A binder for this site on a TonB C-terminal domain-containing protein from an unclassified Bosea has a mixed chemical problem to solve. The surface combines helices, dotted with both positive and negative charges, with an exposed strand edge and greasy side chains in between.

The target sequence is: MLLGFALVLAVTTPVVAQDRAFADAVRYVHDKVTACWNVPPAAAPTGTIVRIRFELDRDGGLIGAPVVLDQPLKAGVALLAESARRAVIRCAPYDGLKRHGALYPRWREIVLNFRQPD

The starting design, a 64-residue minibinder, is: MREDRDDEYTILVKEEPDGTRTLYIFERRPDGVYAIAVYRIDDFRPEINIGEYDYEEARRAAEA

Structure prediction before any mutation:
Amino acid sequence: MLLGFALVLAVTTPVVAQDRAFADAVRYVHDKVTACWNVPPAAAPTGTIVRIRFELDRDGGLIGAPVVLDQPLKAGVALLAESARRAVIRCAPYDGLKRHGALYPRWREIVLNFRQPD
Amino acid sequence: MREDRDDEYTILVKEEPDGTRTLYIFERRPDGVYAIAVYRIDDFRPEINIGEYDYEEARRAAEA
């Protein structure tokens, strides 16, 4: 009973700690993609957002091609979207996610919201 | 509402009126604080912001 009580305390990691581990995984992806993104100058109006969805295997390898959500009709927004797709591909593999393997169901599918800067 | 903070990040977990949870992740930099992710924890598809997003608006929504 006392050993079980101590193990329960160790197993009952606070929700904040679990969210912290996932936030670290999110930060890793954010920082990596930011470094890979070749931002197109003035391709679209400031604040325009393109959304890219992609899937990863357990080793952080890209499964298939990243998908542009909400396909753009304007040429400038299409240029922004293409730059974003290339960034996702160029950054692959996301092998730093392997240290977060227990959280794989949560990072196997990711959407990135790329915002055209000023 | 819960907030966890370290040298580089603030994590804010908001419990919504319908019982679901929204996670906000803010990065602290010398020139300001930036929203890098806002997502529903139970959706299993994080949406990550690339570029500079309006932190003040996201934080106000989280604290409402």

All structures and binding effects here are computed predictions, not experimental measurements. Each step makes one change to the current lead, beginning with this design.

## Step 1: D4Y

Problem: Is D4Y, in the binder's first strand, likely to reinforce the interaction?

Solution: Yes, it likely does. Asp4 forms a salt bridge with target Arg20, whereas Tyr4 rests against target Val16. Binder Glu8 and Tyr9 pick up Arg20, though some packing by binder Arg2 and Ile11 is lost. The gain may come from adding a hydrophobic contact while keeping the arginine paired. D4Y joins the lead.

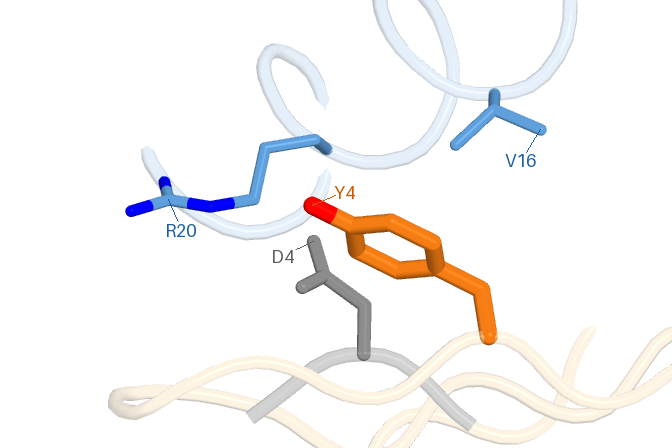
D4Y beside target Val16 and Arg20, with the old side chain gray, the new one orange and target residues blue. Here and below, any dashes link polar atoms that lie close in one sampled model; the text goes by what most predictions agree on, which may be fewer bonds.

## Step 2: E8R

Problem: Does the loop change E8R match, exceed or fall short of the current lead's predicted binding?

Solution: It matches it. Glu8 pairs with target Arg20 and Arg27 but sits near target Asp24. Arg8 reverses this, pairing with the acid and facing the arginines. Attraction and repulsion plausibly offset each other either way. Glu8 stays.

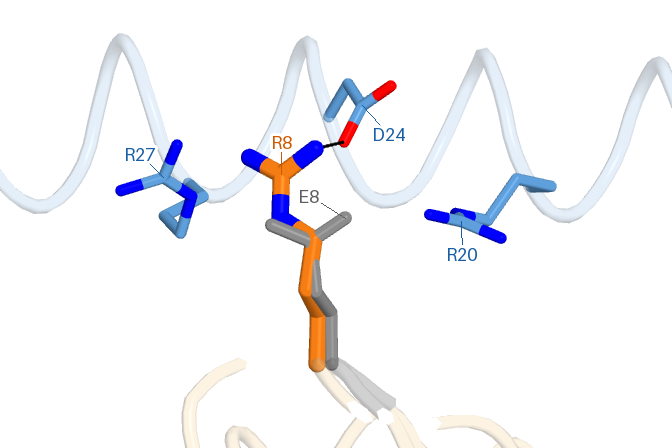
E8R with target Arg20, Asp24 and Arg27.

## Step 3: P46K

Problem: If we swap in P46K, just before the binder's fifth strand, does its hold change?

Solution: Yes, it is predicted to loosen. Lys46 keeps proline's contacts with target Phe22 and Val111 and also reaches target Arg106. However, binder Arg45 loses its salt bridge to target Glu109. Proline's rigid ring may be what positions this loop, and it stays.

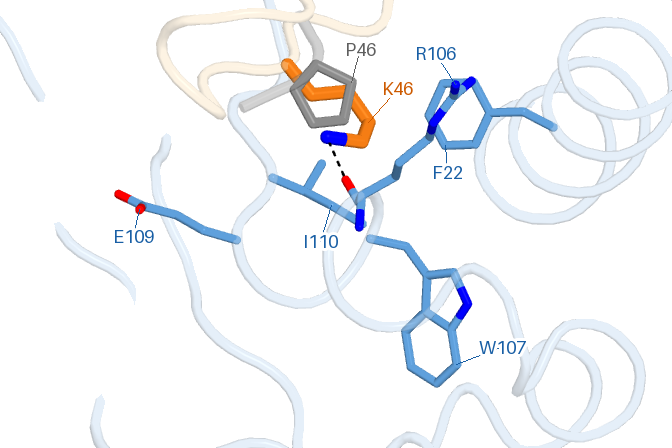
P46K with target Phe22, Arg106, Trp107, Glu109 and Ile110.

## Step 4: I11L

Problem: Does binding go down after I11L, in the binder's second strand?

Solution: No, predicted binding goes up. Both side chains touch target Asp19. Elsewhere, binder Phe44 gains target Pro105 and binder Ala37 leaves target Val26. These small shifts offer no clear explanation, though leucine's shape may suit the helix better. I11L is carried forward.

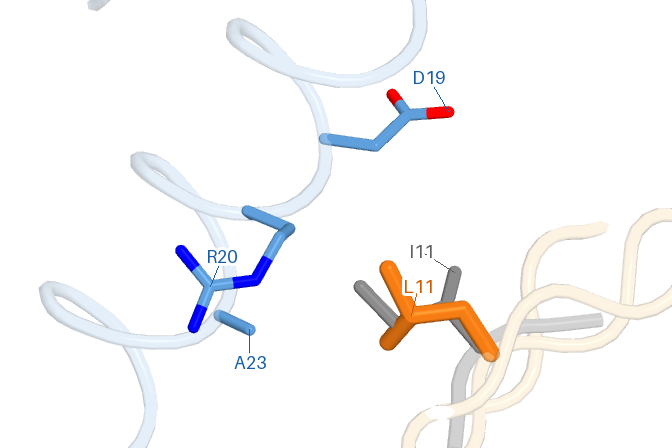
I11L with target Asp19, Arg20 and Ala23.

## Step 5: Y9Q

Problem: Does Y9Q, in the same strand, hurt or help?

Solution: It hurts predicted binding badly. Tyr9 lies across target Ala23, Asp24 and Arg27 and hydrogen-bonds to them. Gln9 keeps only packing on Arg27, and binder Glu8 loses its bridge to target Arg20. A broad ring with a polar tip seems to anchor this region, so Tyr9 stays.

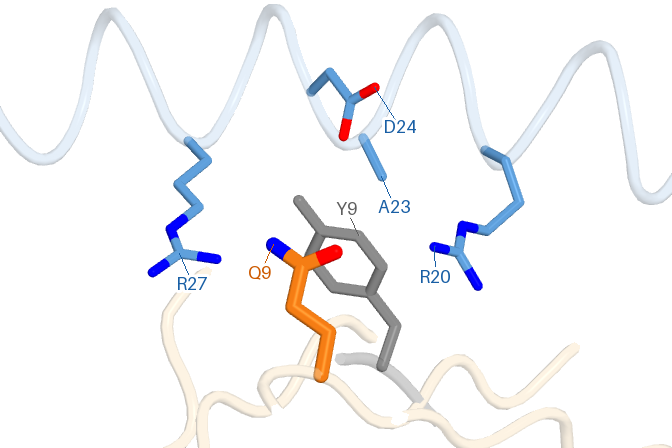
Y9Q with target Arg20, Ala23, Asp24 and Arg27.

## Step 6: I50K

Problem: Does I50K, in the fifth strand, leave binding better or worse?

Solution: Much worse, by prediction. Ile50 nestles among target His30, Val33, Trp37, Leu112 and Phe114. Lys50 keeps the backbone pairing and hydrogen-bonds to target Thr34, but lets go of His30, Val33 and Leu112. A charged chain is probably a poor filling for this largely greasy pocket. Ile50 stays.

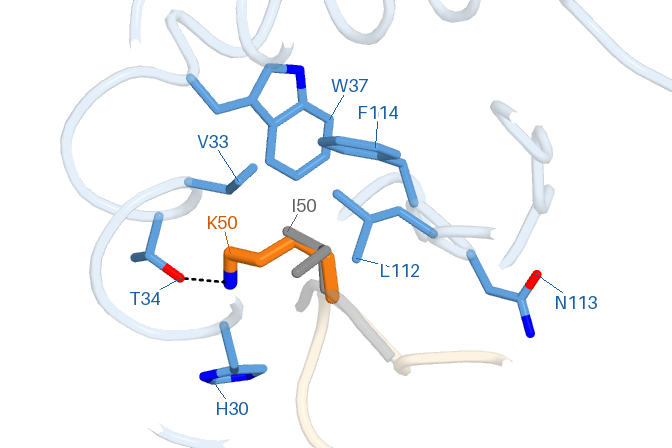
I50K with target His30, Val33, Thr34, Trp37, Leu112 and Phe114.

## Step 7: L11V

Problem: Is L11V likely to strengthen the interaction?

Solution: No, it likely undermines it severely. Leu11 leans on target Asp19, while Val11 only grazes target Ala23. Binder Asp6 and Glu8 also lose contacts with target Arg20. Valine is probably too short to seat this region against the helix. Leu11 stays.

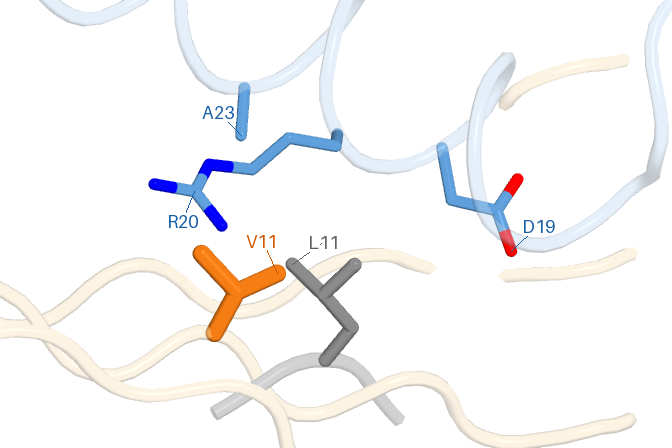
L11V with target Asp19, Arg20 and Ala23.

## Step 8: F44N

Problem: Does the loop change F44N retain, exceed or fall short of the lead's binding?

Solution: It is predicted to retain it. Phe44 touches target Pro105 and Arg106, and Asn44 only Pro105. The ring's contact with the arginine apparently adds little. The lead is unchanged.

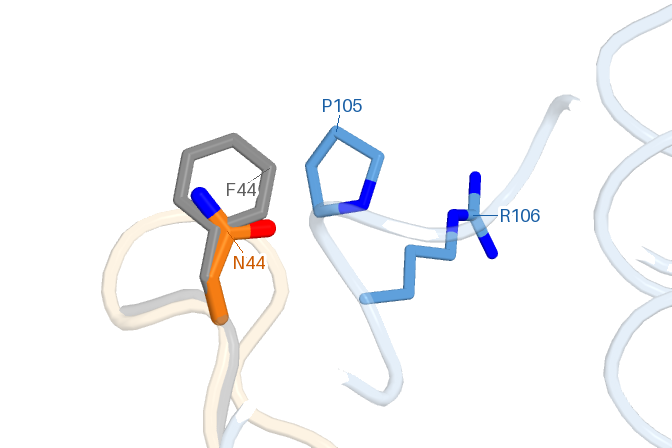
F44N with target Pro105 and Arg106.

## Step 9: Y39F

Problem: With Y39F in its fourth strand, does the binder hold on differently?

Solution: Yes, the modelled hold weakens. Either ring meets target Phe22 and Arg106, but with the hydroxyl gone, binder Ile25 slips off Phe22. Tyrosine may support the surrounding packing, although the contacts leave its role unclear. Tyr39 stays.

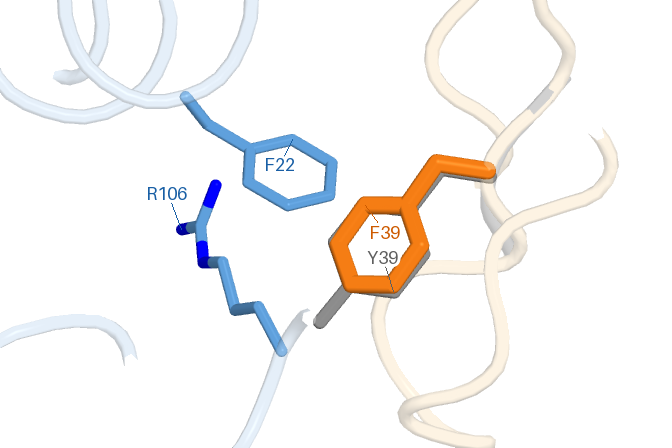
Y39F with target Phe22 and Arg106.

## Step 10: Y53I

Problem: Does binding drop after Y53I, in the loop beyond the fifth strand?

Solution: No, predicted binding stays level. Tyr53 contacts target Ile49 and Arg115 and hydrogen-bonds to the backbone of target Asn113, while Ile53 merely brushes Arg115. The contacts do not explain why this loss costs so little. The lead keeps Tyr53.

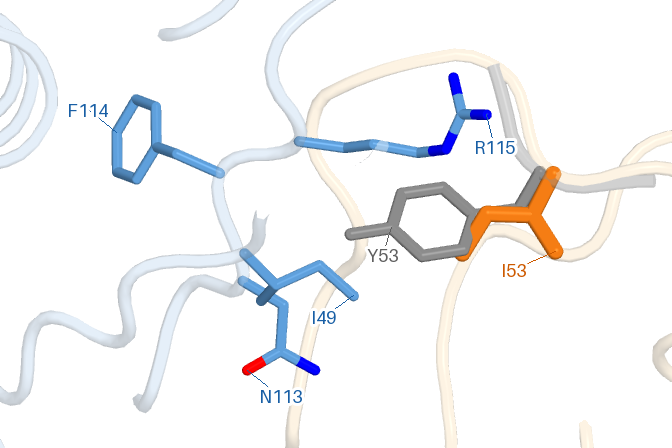
Y53I with target Ile49, Asn113, Phe114 and Arg115.

## Step 11: I36M

Problem: Does I36M, in the fourth strand, help or hurt?

Solution: Neither, in the prediction. Isoleucine and methionine both cover target Val26, Arg27 and His30, suggesting that this patch accepts more than one hydrophobic shape. Ile36 remains.

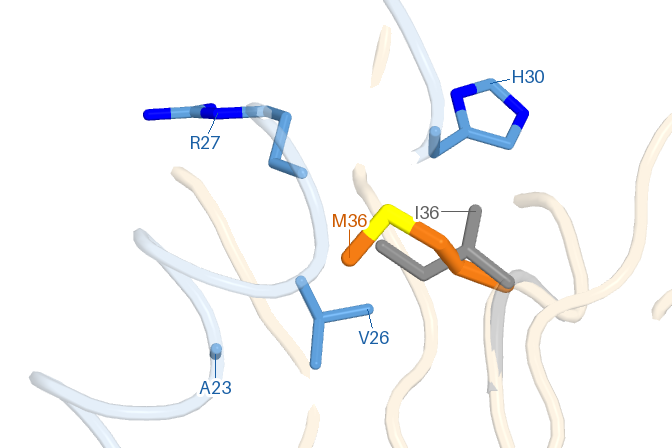
I36M with target Ala23, Val26, Arg27 and His30.

## Step 12: F44M

Problem: Is binding better or worse with F44M?

Solution: Predicted binding is about equal. Like asparagine, Met44 keeps target Pro105 and gives up target Arg106. Polar and greasy replacements fare alike, so packing here seems unimportant. The lead is unchanged.

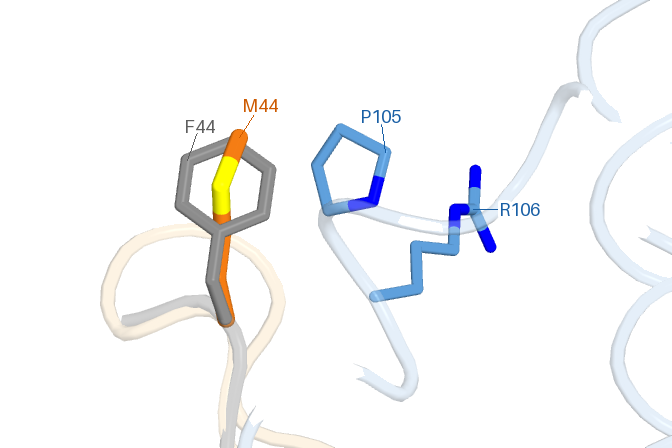
F44M with target Pro105 and Arg106.

## Step 13: R29W

Problem: Is R29W, in the binder's third strand, likely to reinforce the interaction?

Solution: No, it likely weakens it greatly. Binder Arg29 only skims target His30, and Trp29 makes no lasting contact, so the contacts cannot account for the drop. The bulky ring might disturb the binder's own fold. Arg29 stays.

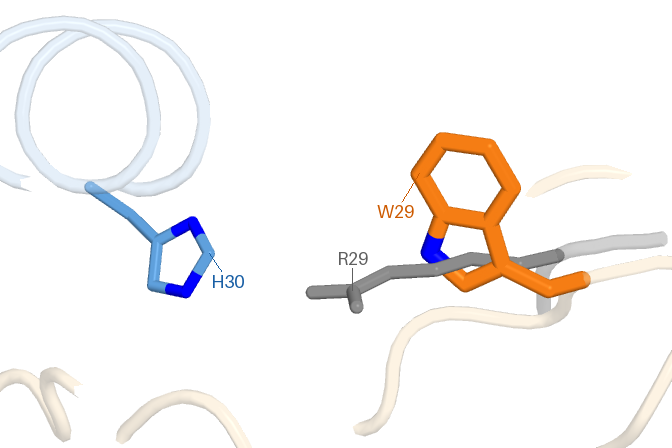
R29W with target His30.

## Step 14: E52L

Problem: Does the loop change E52L keep, exceed or fall short of the lead's binding?

Solution: It is expected to keep it. Glu52 hardly reaches target Arg115, and Leu52 has no stable partner, so little seems at stake. Binder Ala37 regains target Val26 without evident benefit. Glu52 remains.

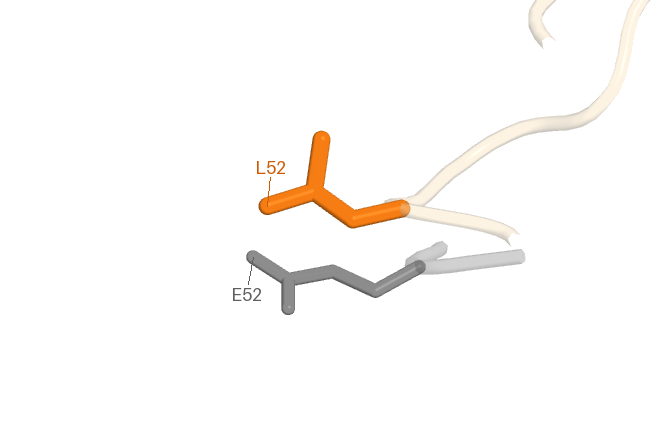
E52L, with no target residue close enough to be drawn.

## Step 15: I50Y

Problem: If we swap in I50Y, does the grip change?

Solution: Yes, the predicted grip is far weaker. Tyr50 keeps most of isoleucine's partners and hydrogen-bonds to target Thr34, but loses target Leu112. Binder Ile36 also comes off target Arg27 and His30. As with lysine, a longer, polar-tipped side chain seems to fit the pocket poorly and unsettle nearby packing. Ile50 stays.

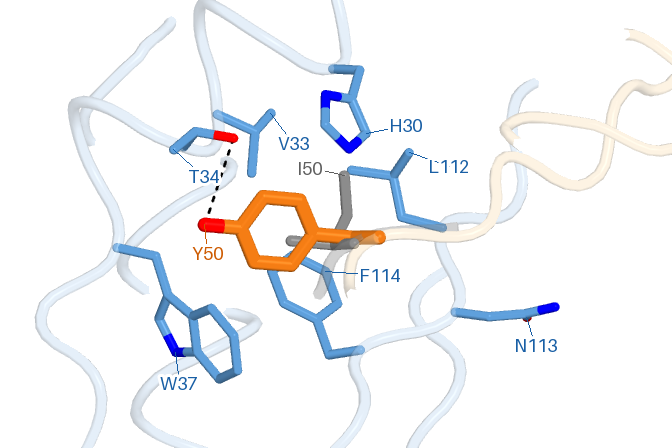
I50Y with target His30, Val33, Thr34, Trp37, Leu112 and Phe114.

## Step 16: F44D

Problem: Does binding fall after F44D?

Solution: No, it is predicted to rise. Asp44 gives up phenylalanine's contacts with target Pro105 and Arg106 and forms no persistent new ones, while binder Arg21 now sits near Arg106. The contacts do not explain the gain. Since neutral asparagine and methionine bring no benefit, a negative charge among these arginines may be what helps. F44D joins the lead.

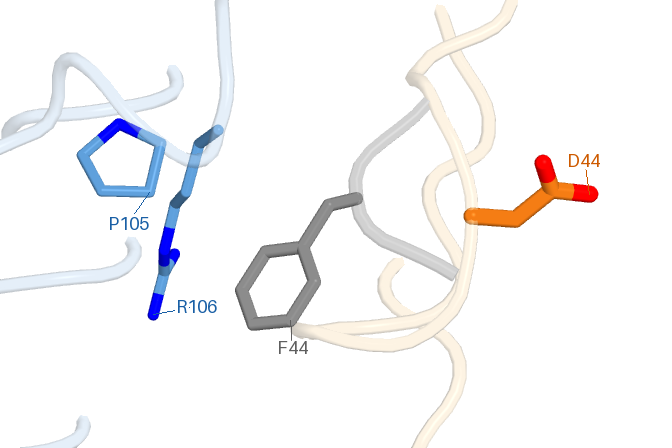
F44D with target Pro105 and Arg106.

## Step 17: E16N

Problem: Does E16N, in the second strand, hurt or help?

Solution: Neither, as modelled. Binder Glu16 has no regular contact with the target and nor does Asn16, which probably explains the indifference. Glu16 remains.

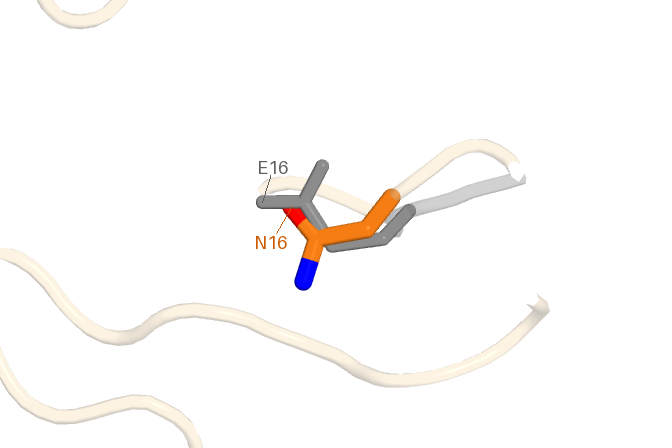
E16N, with no target residue near enough to appear.

## Step 18: N49E

Problem: Does N49E, in the fifth strand, leave binding better or worse?

Solution: Worse, by prediction. Like asparagine, Glu49 hydrogen-bonds to target Asn113, and it adds a backbone-mediated bond with target His30. The contacts do not account for the decline, though another acid near binder Glu47 might be unfavorable. Asn49 stays.

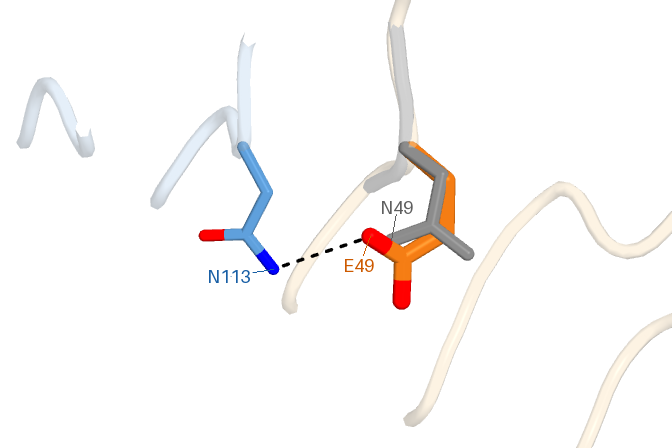
N49E with target Asn113.

## What this target wants

The best design carries D4Y, I11L and F44D. It is predicted to bind far better than the start, with a confidently modelled interface.

Its sequence is: MREYRDDEYTLLVKEEPDGTRTLYIFERRPDGVYAIAVYRIDDDRPEINIGEYDYEEARRAAEA

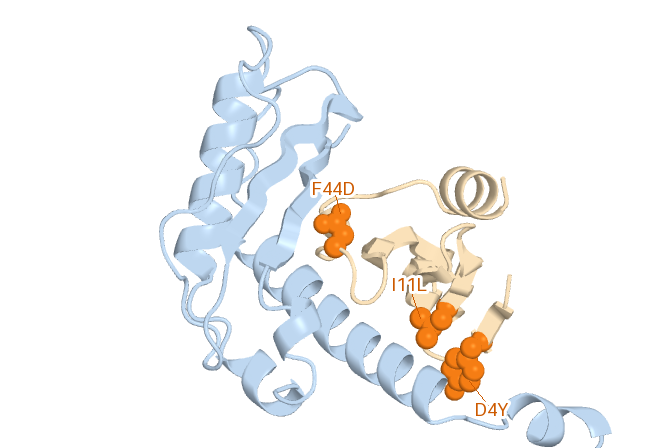
The whole final complex, with the target pale blue, the binder pale orange and side chains that differ from the start as orange spheres.

The predictions favor a binder whose backbone at positions 46, 48 and 50 pairs with target Val111, Asn113 and Arg115. Along that edge they prefer proline at 46, neutral asparagine at 49 and compact, hydrophobic isoleucine at 50. Binder Ile48, never varied here, also packs between the target's helix and strand.

Against the helical face, they favor tyrosine at binder position 9 for packing and hydrogen bonding, leucine at 11, and tyrosine at 4 and 39. Position 36 accepts isoleucine or methionine. Aspartate is preferred at 44, possibly for its charge, while positions 8, 16, 52 and 53 tolerate the changes tried.

The predictions argue most strongly against long, polar-tipped side chains at binder position 50, losing the ring at 9, shortening 11 and putting tryptophan at 29. An extra hydrogen bond is no guarantee of better predicted binding, especially when it comes at the cost of neighboring contacts.